Interviewer: The target is the MmcQ protein, with this sequence: MNRGQFKQYILETYPCEANHPWIKYPNNEVFRHPGNRKWFALVMDVPKNKLGLAGSDVIDVVNLKCDPILIGSLRKEPGIFPAYHMNKANWISVALDGSVPDELIKMLLDMSYGATAPKRKKKAKKS

The starting minibinder is: SEDEEEERRRAREHRAIKRIVEGKVRELEDILAGKSGKRPSAETREEIRKLLAEVYAAFEEDPDGEGDPDYDSYMFQADLIFDEVYQ

Co-folded model of the target and the binder:
């Protein structure tokens, strides 16, 4: 799955807002929930050496929020890395270059969308 | 129960992320105050001021835990600025 296919899948599957908040980084694209405006996916181009790969060519990746229990095993998968510029305890970077199976990307995206969704079980009241 | 344990875990994670963002806010403030040993461009200083204003508003709008600020997004934005300042 490449960046274009990933964006199409998000827009077809989830209520969301997409934008490019940085003029300096025109390839950085944020996908956020409409209600709480939280980021659930951030697509960017990253130099390979920033991900622990050989070379300085850029690749497209997406940062996704992930269950901390799964992060250790997911980082062993080809094309999955410690999150670039997010909390590495709760986020991963996933390559959008075809190296990661599409169904795995869709499952991780669904996890991130759920983990960033507005809280529904909150019953707080004013004291 | 499992639901109560999950809520406590998520609350701990949220507080931990907030504390990281508080540390990054202090570093951004130090950069603007000239305490970092770096002299960022006027454009970068304006980016810092804009981010700080957003984070300060987020801190103020969460008095009862009813808000849900996106501290992860502030962490990313701060680190992007640090790339510019510390290159």
């Amino acid at each position: 799955m490449n960046r274009g296919q990933f964006k199409q899948y998000i827009l077809e599957t989830y209520p969301c807002e997409a934008n490019h908040p940085w003029i300096k980084y025109p390839n950085n694209e944020v996908f956020r929930h409409p209600g709480n405006r939280k980021w659930f996916a951030l697509v960017m181009d990253v130099p390979k050496n920033k991900l622990g790969l050989a070379g300085s060519d850029v690749i497209d990746v997406v940062n996704l929020k992930c269950d901390p229990i799964l992060i250790g095993s997911l980082r062993k998968e080809p094309g999955i890395f410690p999150a670039y510029h997010m909390n590495k305890a709760n986020w991963i970077s996933v390559a959008l270059d075809g190296s990661v199976p599409d169904e795995l990307i869709k499952m991780l995206l669904d996890m991130s969308y759920g983990a960033t969704a507005p809280k529904r079980k909150k019953k707080a009241k004013k004291s | 129960s499992e639901d109560e344990e999950e809520e406590r875990r998520r609350a701990r994670e949220h507080r931990a992320i907030k504390r990281i963002v508080e540390g990054k806010v202090r570093e951004l403030e130090d950069i603007l105050a000239g305490k970092s040993g770096k002299r960022p461009s006027a454009e970068t200083r304006e980016e810092i001021r804009k981010l700080l204003a957003e984070v300060y508003a987020a801190f103020e709008e969460d008095p009862d835990g009813e808000g849900d600020p996106d501290y992860d997004s502030y962490m990313f934005q701060a680190d992007l600025i640090f790339d510019e300042v510390y290159q």

Designer: All structures and outcomes here are computed predictions, untested by experiment.

Interviewer: The first candidate changes binder isoleucine 17 to leucine and serine 73 to alanine. Does it still hold onto the target as well as before?

Designer: Yes, about as well, by prediction. Leu17 rests against target Asn87, where isoleucine only grazes Asn87 and Asn90. Ala73 lies against target Trp39 just as serine does, so that contact seems not to need the hydroxyl. The starting design remains the parent, the best design so far.

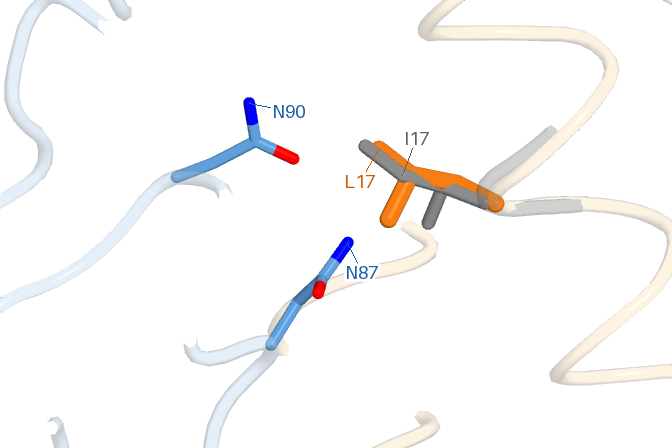
Isoleucine 17 to leucine beside target Asn87 and Asn90, with the old side chain gray, the new one orange and target residues blue. Throughout, dashed lines are the polar contacts of just the one model drawn; the text follows the consensus of the predictions, so the two can differ.

Interviewer: For binder glutamate 13 to leucine, which way does binding move?

Designer: Downward: predicted binding deteriorates. Either side chain, on helix 1, only brushes target Asn90, so the contacts don't explain the loss. Glu13 stays.

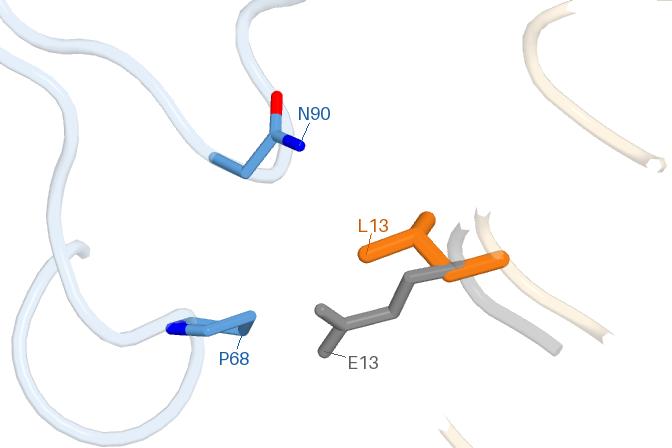
Glutamate 13 to leucine, with target Pro68 and Asn90.

Interviewer: With binder aspartate 3 to glutamate, does the candidate bind less or more avidly than the parent?

Designer: About equally avidly, in the model. This position near the start of helix 1 makes no lasting contact with the target in either form, and the charge is preserved. The parent is unchanged.

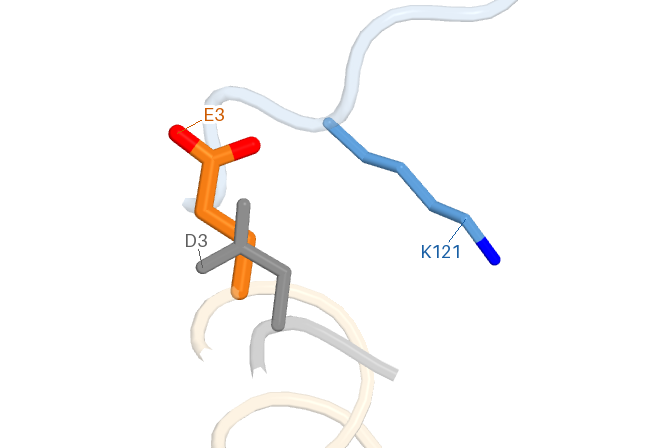
Aspartate 3 to glutamate, with target Lys121.

Interviewer: Does the binder hold on as well with aspartate 70 to glutamine and aspartate 83 to serine?

Designer: No, its predicted hold is far weaker. In the parent, loop residue Asp70 sits against target Lys38 and hydrogen-bonds to the backbone of Trp39, while Asp83 on helix 3 hydrogen-bonds to target His85. The candidate cannot be placed reliably on the target. Both changes remove a negative charge and alter reach, so either could be responsible. Neither is kept.

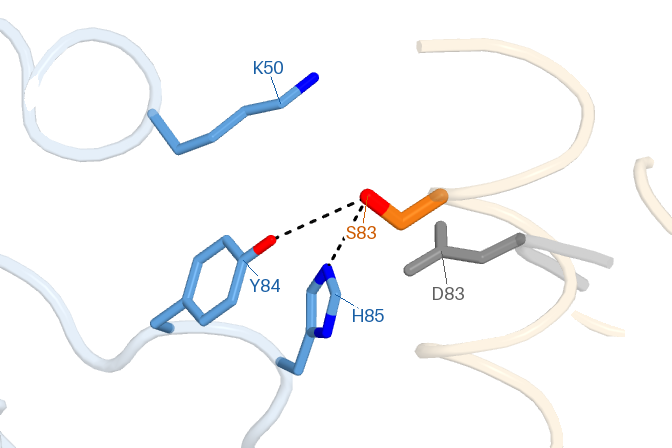
Aspartate 83 to serine, with target Lys50, Tyr84 and His85.

Interviewer: What is the direction for binder valine 55 to leucine with serine 73 to alanine?

Designer: Upward: computed binding improves, and this becomes the parent. Ala73 keeps the contact with target Trp39, and binder Asp68 gains a hydrogen bond from its backbone to target Lys38. Position 55, on helix 2, has no consistent target contact before or after, though leucine might adjust the binder's own packing. Neither change appears alone, so I can't divide the credit.

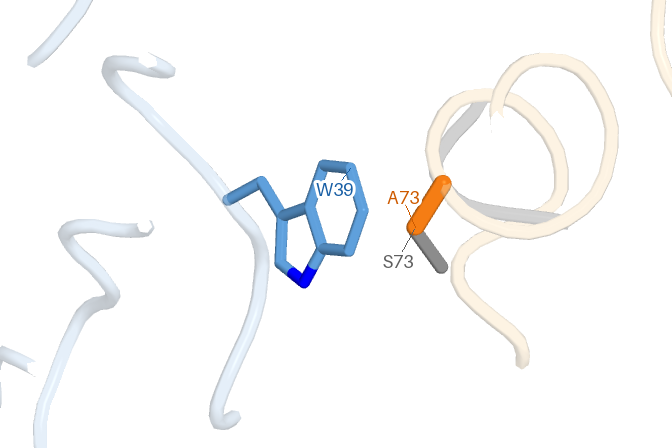
Serine 73 to alanine, with target Trp39.

Interviewer: Does alanine 73 to isoleucine make the binder less or more avid?

Designer: Far less avid, the model predicts. Ile73 still meets target Trp39, and binder Gln77 now touches target Trp22, but the hydrogen bonds from binder Asp68 to target Lys38 and binder Asp83 to target Tyr84 disappear. My inference is that a bulky, branched side chain shifts helix 3 where serine or alanine fits. Ala73 stays.

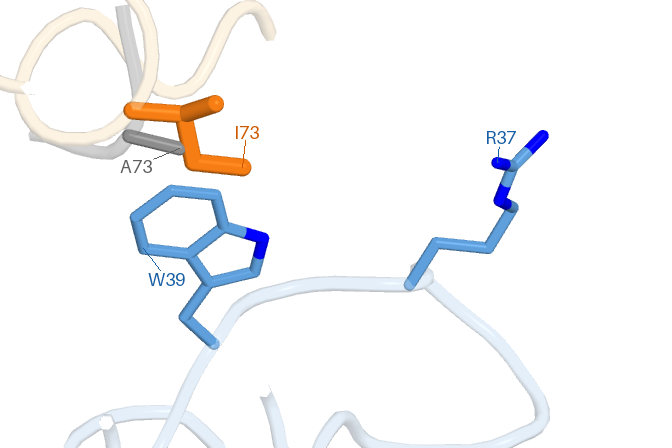
Alanine 73 to isoleucine, with target Arg37 and Trp39.

Interviewer: With aspartate 72 to phenylalanine, does the binder keep its grip?

Designer: No, the predicted grip is much poorer. Asp72 forms a salt bridge with target Lys65 and both touches and hydrogen-bonds to target Trp91. With phenylalanine, no dependable binding arrangement emerges. A large nonpolar ring can supply neither polar interaction and may also crowd the site, so the parent keeps aspartate.

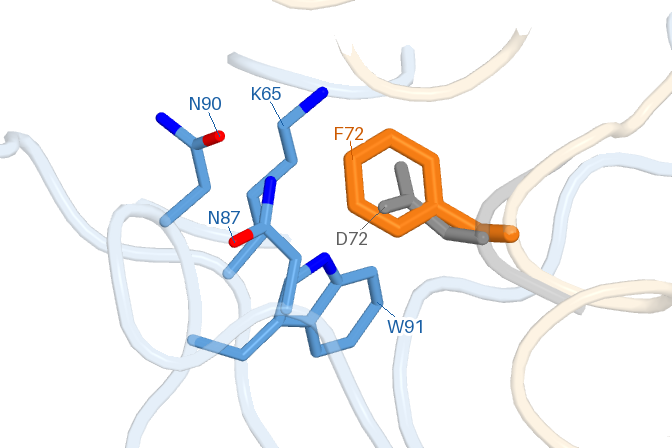
Aspartate 72 to phenylalanine, laid onto the parent's pose, with target Lys65, Asn87, Asn90 and Trp91.

Interviewer: Which way does binding go with binder leucine 80 to aspartate?

Designer: Steeply downward, by prediction. Leu80 nestles against the aromatic rings of target Trp22 and Tyr25, while the candidate's position on the target is uncertain. Aspartate probably gives up that hydrophobic contact and would have to shed water to take leucine's place. The change is dropped.

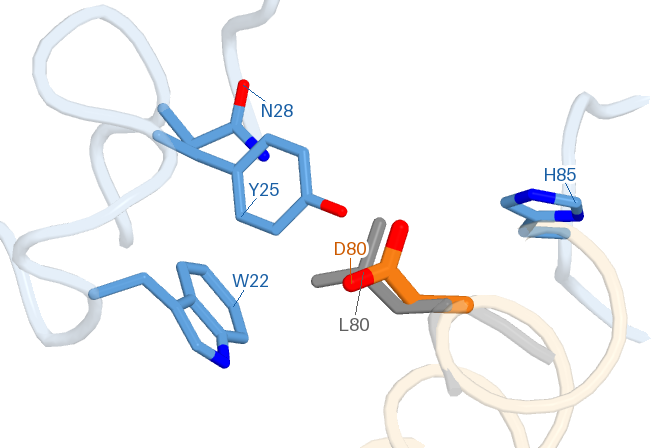
Leucine 80 to aspartate, laid onto the parent's pose, with target Trp22, Tyr25, Asn28 and His85.

Interviewer: Take binder glutamate 2 to glutamine with isoleucine 17 to histidine. Less or more avid?

Designer: Less avid, as modelled. Position 2 doesn't engage the target in either form. Ile17 rests on target Asn87 in this parent, and histidine keeps that contact while adding a hydrogen bond to it. The contacts therefore don't account for the decline, and neither change is carried forward.

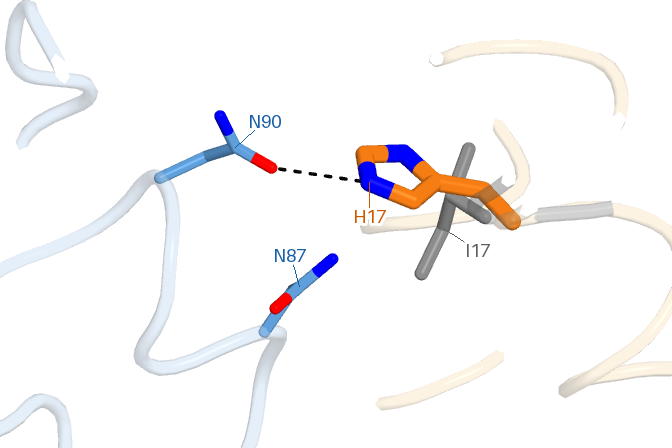
Isoleucine 17 to histidine, with target Asn87 and Asn90.

Interviewer: Does the binder hold on as well after arginine 10 to aspartate and glutamate 47 to lysine?

Designer: No, it is expected to hold less well. Arg10 only skims target Gly114 and Ala115, whereas Asp10 gains a salt bridge to target Lys119. However, reversing the charge at 47 removes its salt bridge to target Lys24, and binder Glu43 loses its own bridge to that lysine. Those losses plausibly outweigh the gain, though the two changes aren't separated. The parent stands.

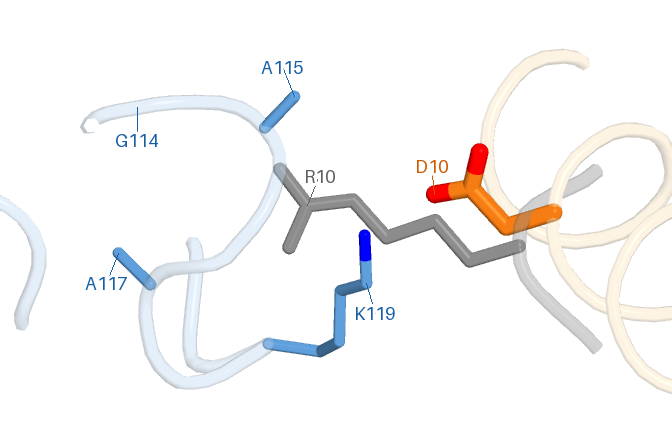
Arginine 10 to aspartate, with target Gly114, Ala115, Ala117 and Lys119.

Interviewer: Give me the direction for binder alanine 73 to arginine with aspartate 83 to glutamate.

Designer: Downward: predicted binding deteriorates greatly. Arg73 still lies against target Trp39. Glu83 preserves the hydrogen bonds to target Tyr84 and His85 but loses aspartate's close fit against His85, and binder Glu84 loses its hydrogen bond to target Tyr25. Crowding at 73 would agree with the isoleucine result, but the longer acid at 83 may contribute. Both are discarded.

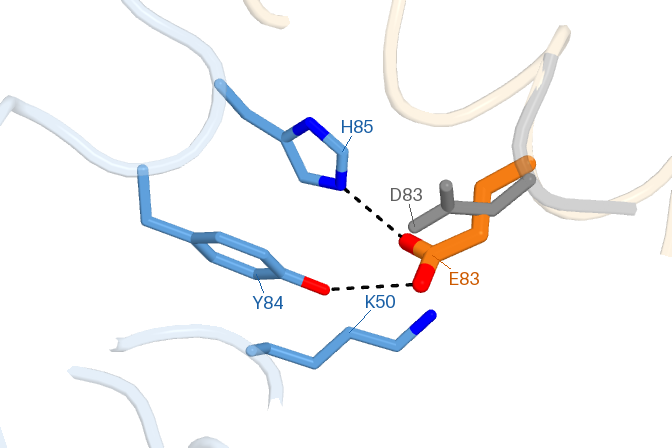
Aspartate 83 to glutamate, with target Lys50, Tyr84 and His85.

Interviewer: With glutamate 2 to isoleucine and phenylalanine 76 to tyrosine, does the binder attach less or more avidly?

Designer: Less avidly, by computation. Position 2 again has no regular target partner. Phe76 sits in a pocket of target Trp22, Trp39, Leu42, Met44, His85 and Met86. Tyrosine keeps those neighbours and adds a hydrogen bond to target Asn28. Burying a hydroxyl in such nonpolar surroundings may cost more than the bond returns, though Ile2 could also matter. Neither is kept.

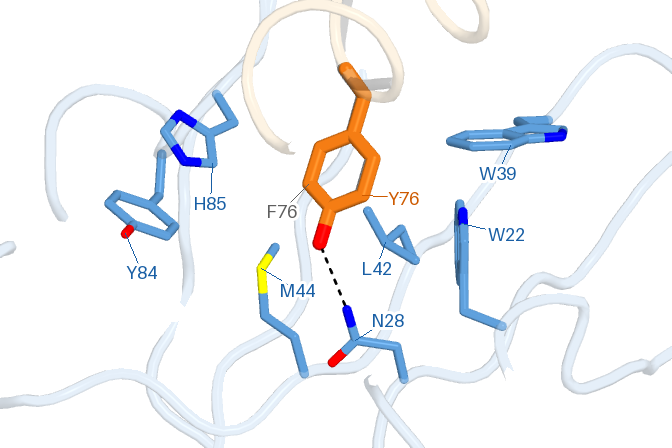
Phenylalanine 76 to tyrosine, with target Trp22, Asn28, Trp39, Leu42, Met44, Tyr84 and His85.

Interviewer: Is the hold as good with binder glutamate 6 to lysine and phenylalanine 76 to leucine?

Designer: No, it is predicted to be far worse, and the model finds no trustworthy placement. Glu6 has no stable target contact in the parent, so I suspect that leucine, smaller and not aromatic, underfills the pocket. The charge reversal at 6 can't be excluded, however. The parent stays.

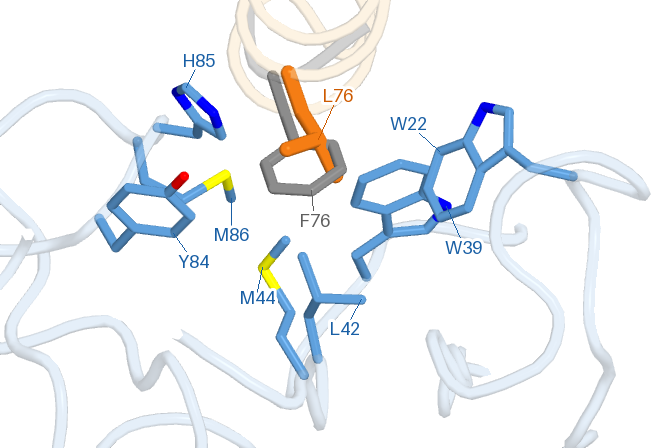
Phenylalanine 76 to leucine, with target Trp22, Trp39, Leu42, Met44, Tyr84, His85 and Met86.

Interviewer: Where does binding move with binder lysine 50 to glutamate and aspartate 79 to glycine?

Designer: Upward in the prediction, making this the new parent. Binder position 50 has no persistent target contact either way. Asp79 leans on target His85, whereas Gly79 hydrogen-bonds to it through its own backbone. Binder Met75 now touches that histidine too, and binder Phe76 forms a backbone-to-backbone hydrogen bond with it, although binder Asp72 loses its salt bridge to target Lys65. Removing the side chain may let helix 3 settle closer, but Glu50 could share the credit.

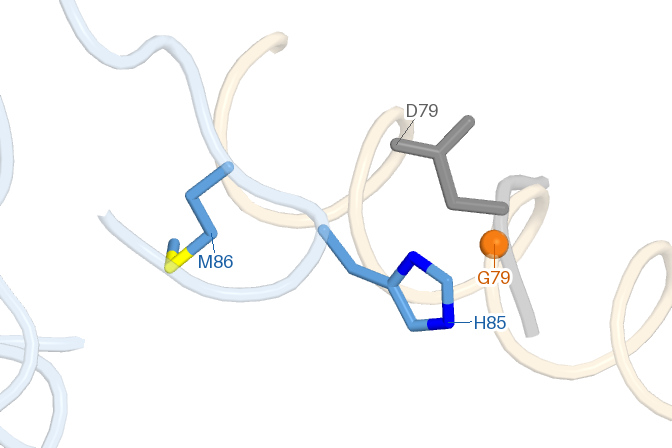
Aspartate 79 to glycine, with target His85 and Met86.

Interviewer: Is the binder less or more avid with phenylalanine 76 to tryptophan?

Designer: Much less avid, according to the model. Tryptophan keeps most of the pocket contacts and reaches target Asn28, but loses target Met44 and the backbone bond with His85. Binder Glu43 also stops resting against target Lys24. The larger double ring probably can't seat itself as phenylalanine does, so Phe76 remains.

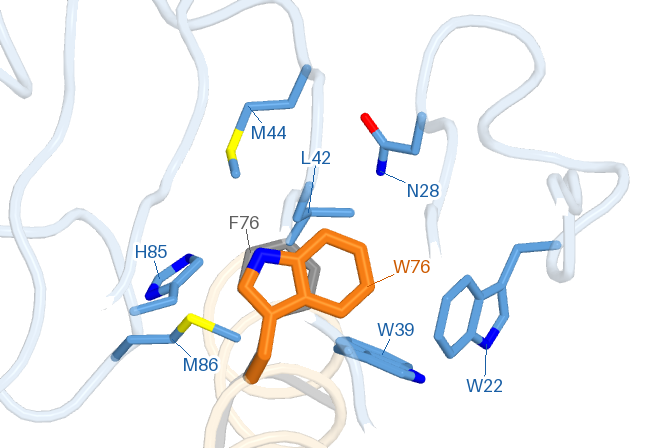
Phenylalanine 76 to tryptophan, with target Trp22, Asn28, Trp39, Leu42, Met44, His85 and Met86.

Interviewer: After glycine 79 to asparagine, does the binder hold on as well as before?

Designer: Yes, and even better, by prediction, so this becomes the parent. Asn79 lies against target His85 and hydrogen-bonds to its backbone. The salt bridge from binder Asp72 to target Lys65 returns, while the extra His85 interactions that binder Met75 and Phe76 make in the glycine parent disappear. Asparagine resembles aspartate in size but is neutral and can donate a hydrogen bond, which may be why it suits this spot.

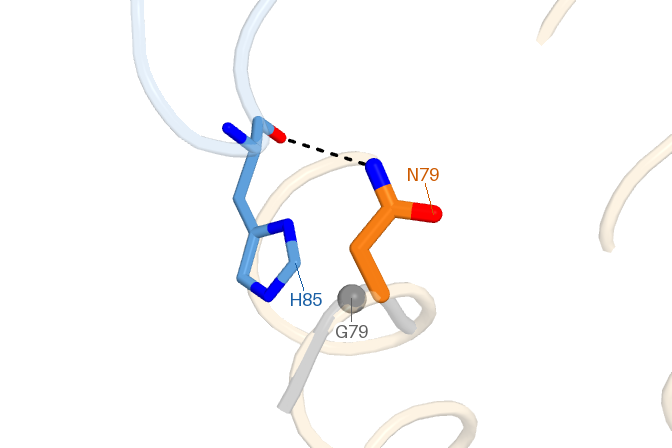
Glycine 79 to asparagine, with target His85.

Interviewer: For binder arginine 10 to isoleucine, what is the direction of any change?

Designer: Essentially none is predicted. In this parent Arg10 hydrogen-bonds to the backbone of target Gly114. Isoleucine makes no lasting contact, but binder Asp68 gains packing and a salt bridge with target Lys38, which may compensate. The parent keeps Arg10.

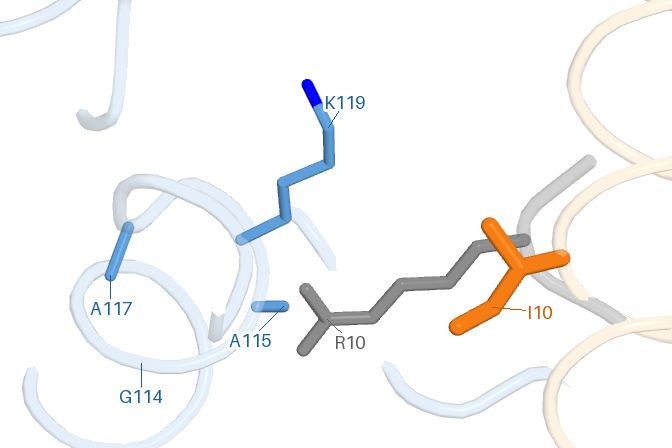
Arginine 10 to isoleucine, with target Gly114, Ala115, Ala117 and Lys119.

Interviewer: Which design is best overall?

Designer: The one carrying lysine 50 to glutamate, valine 55 to leucine, serine 73 to alanine and, by way of glycine, aspartate 79 to asparagine. It is predicted to bind far better than the start, with a confidently modelled interface.

Its sequence is: SEDEEEERRRAREHRAIKRIVEGKVRELEDILAGKSGKRPSAETREEIRELLAELYAAFEEDPDGEGDPDYDAYMFQANLIFDEVYQ

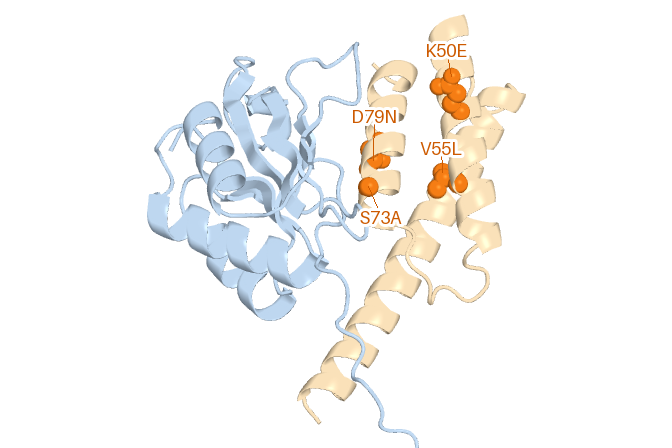
The whole final complex, with the target pale blue, the binder pale orange and side chains that differ from the start as orange spheres.

Interviewer: What does this target want from a binder?

Designer: The predictions favor an interface carried by binder helix 3. At its centre, phenylalanine at 76 fills the largely hydrophobic pocket, leucine at 80 covers target Trp22 and Tyr25, and a small residue at 73 fits against target Trp39.

Around that core they favor well-placed polar groups: asparagine at 79 for the backbone of target His85, and aspartates at 70 for target Lys38 and Trp39, at 72 for target Lys65 and Trp91, and at 83 for target Tyr84 and His85. Binder glutamates 43, 47 and 84 pair with target Lys24. The changes at 47, 70 and 83 all come in pairs, so those preferences are less certain.

They disfavor bulk at 73, a charge at 80, an aromatic ring at 72 and tryptophan at 76, and probably also tyrosine or leucine at 76 and a positive charge facing target Lys24. An added hydrogen bond or salt bridge is no guarantee of better predicted binding, as the candidates with binder His17, Asp10 and Tyr76 show.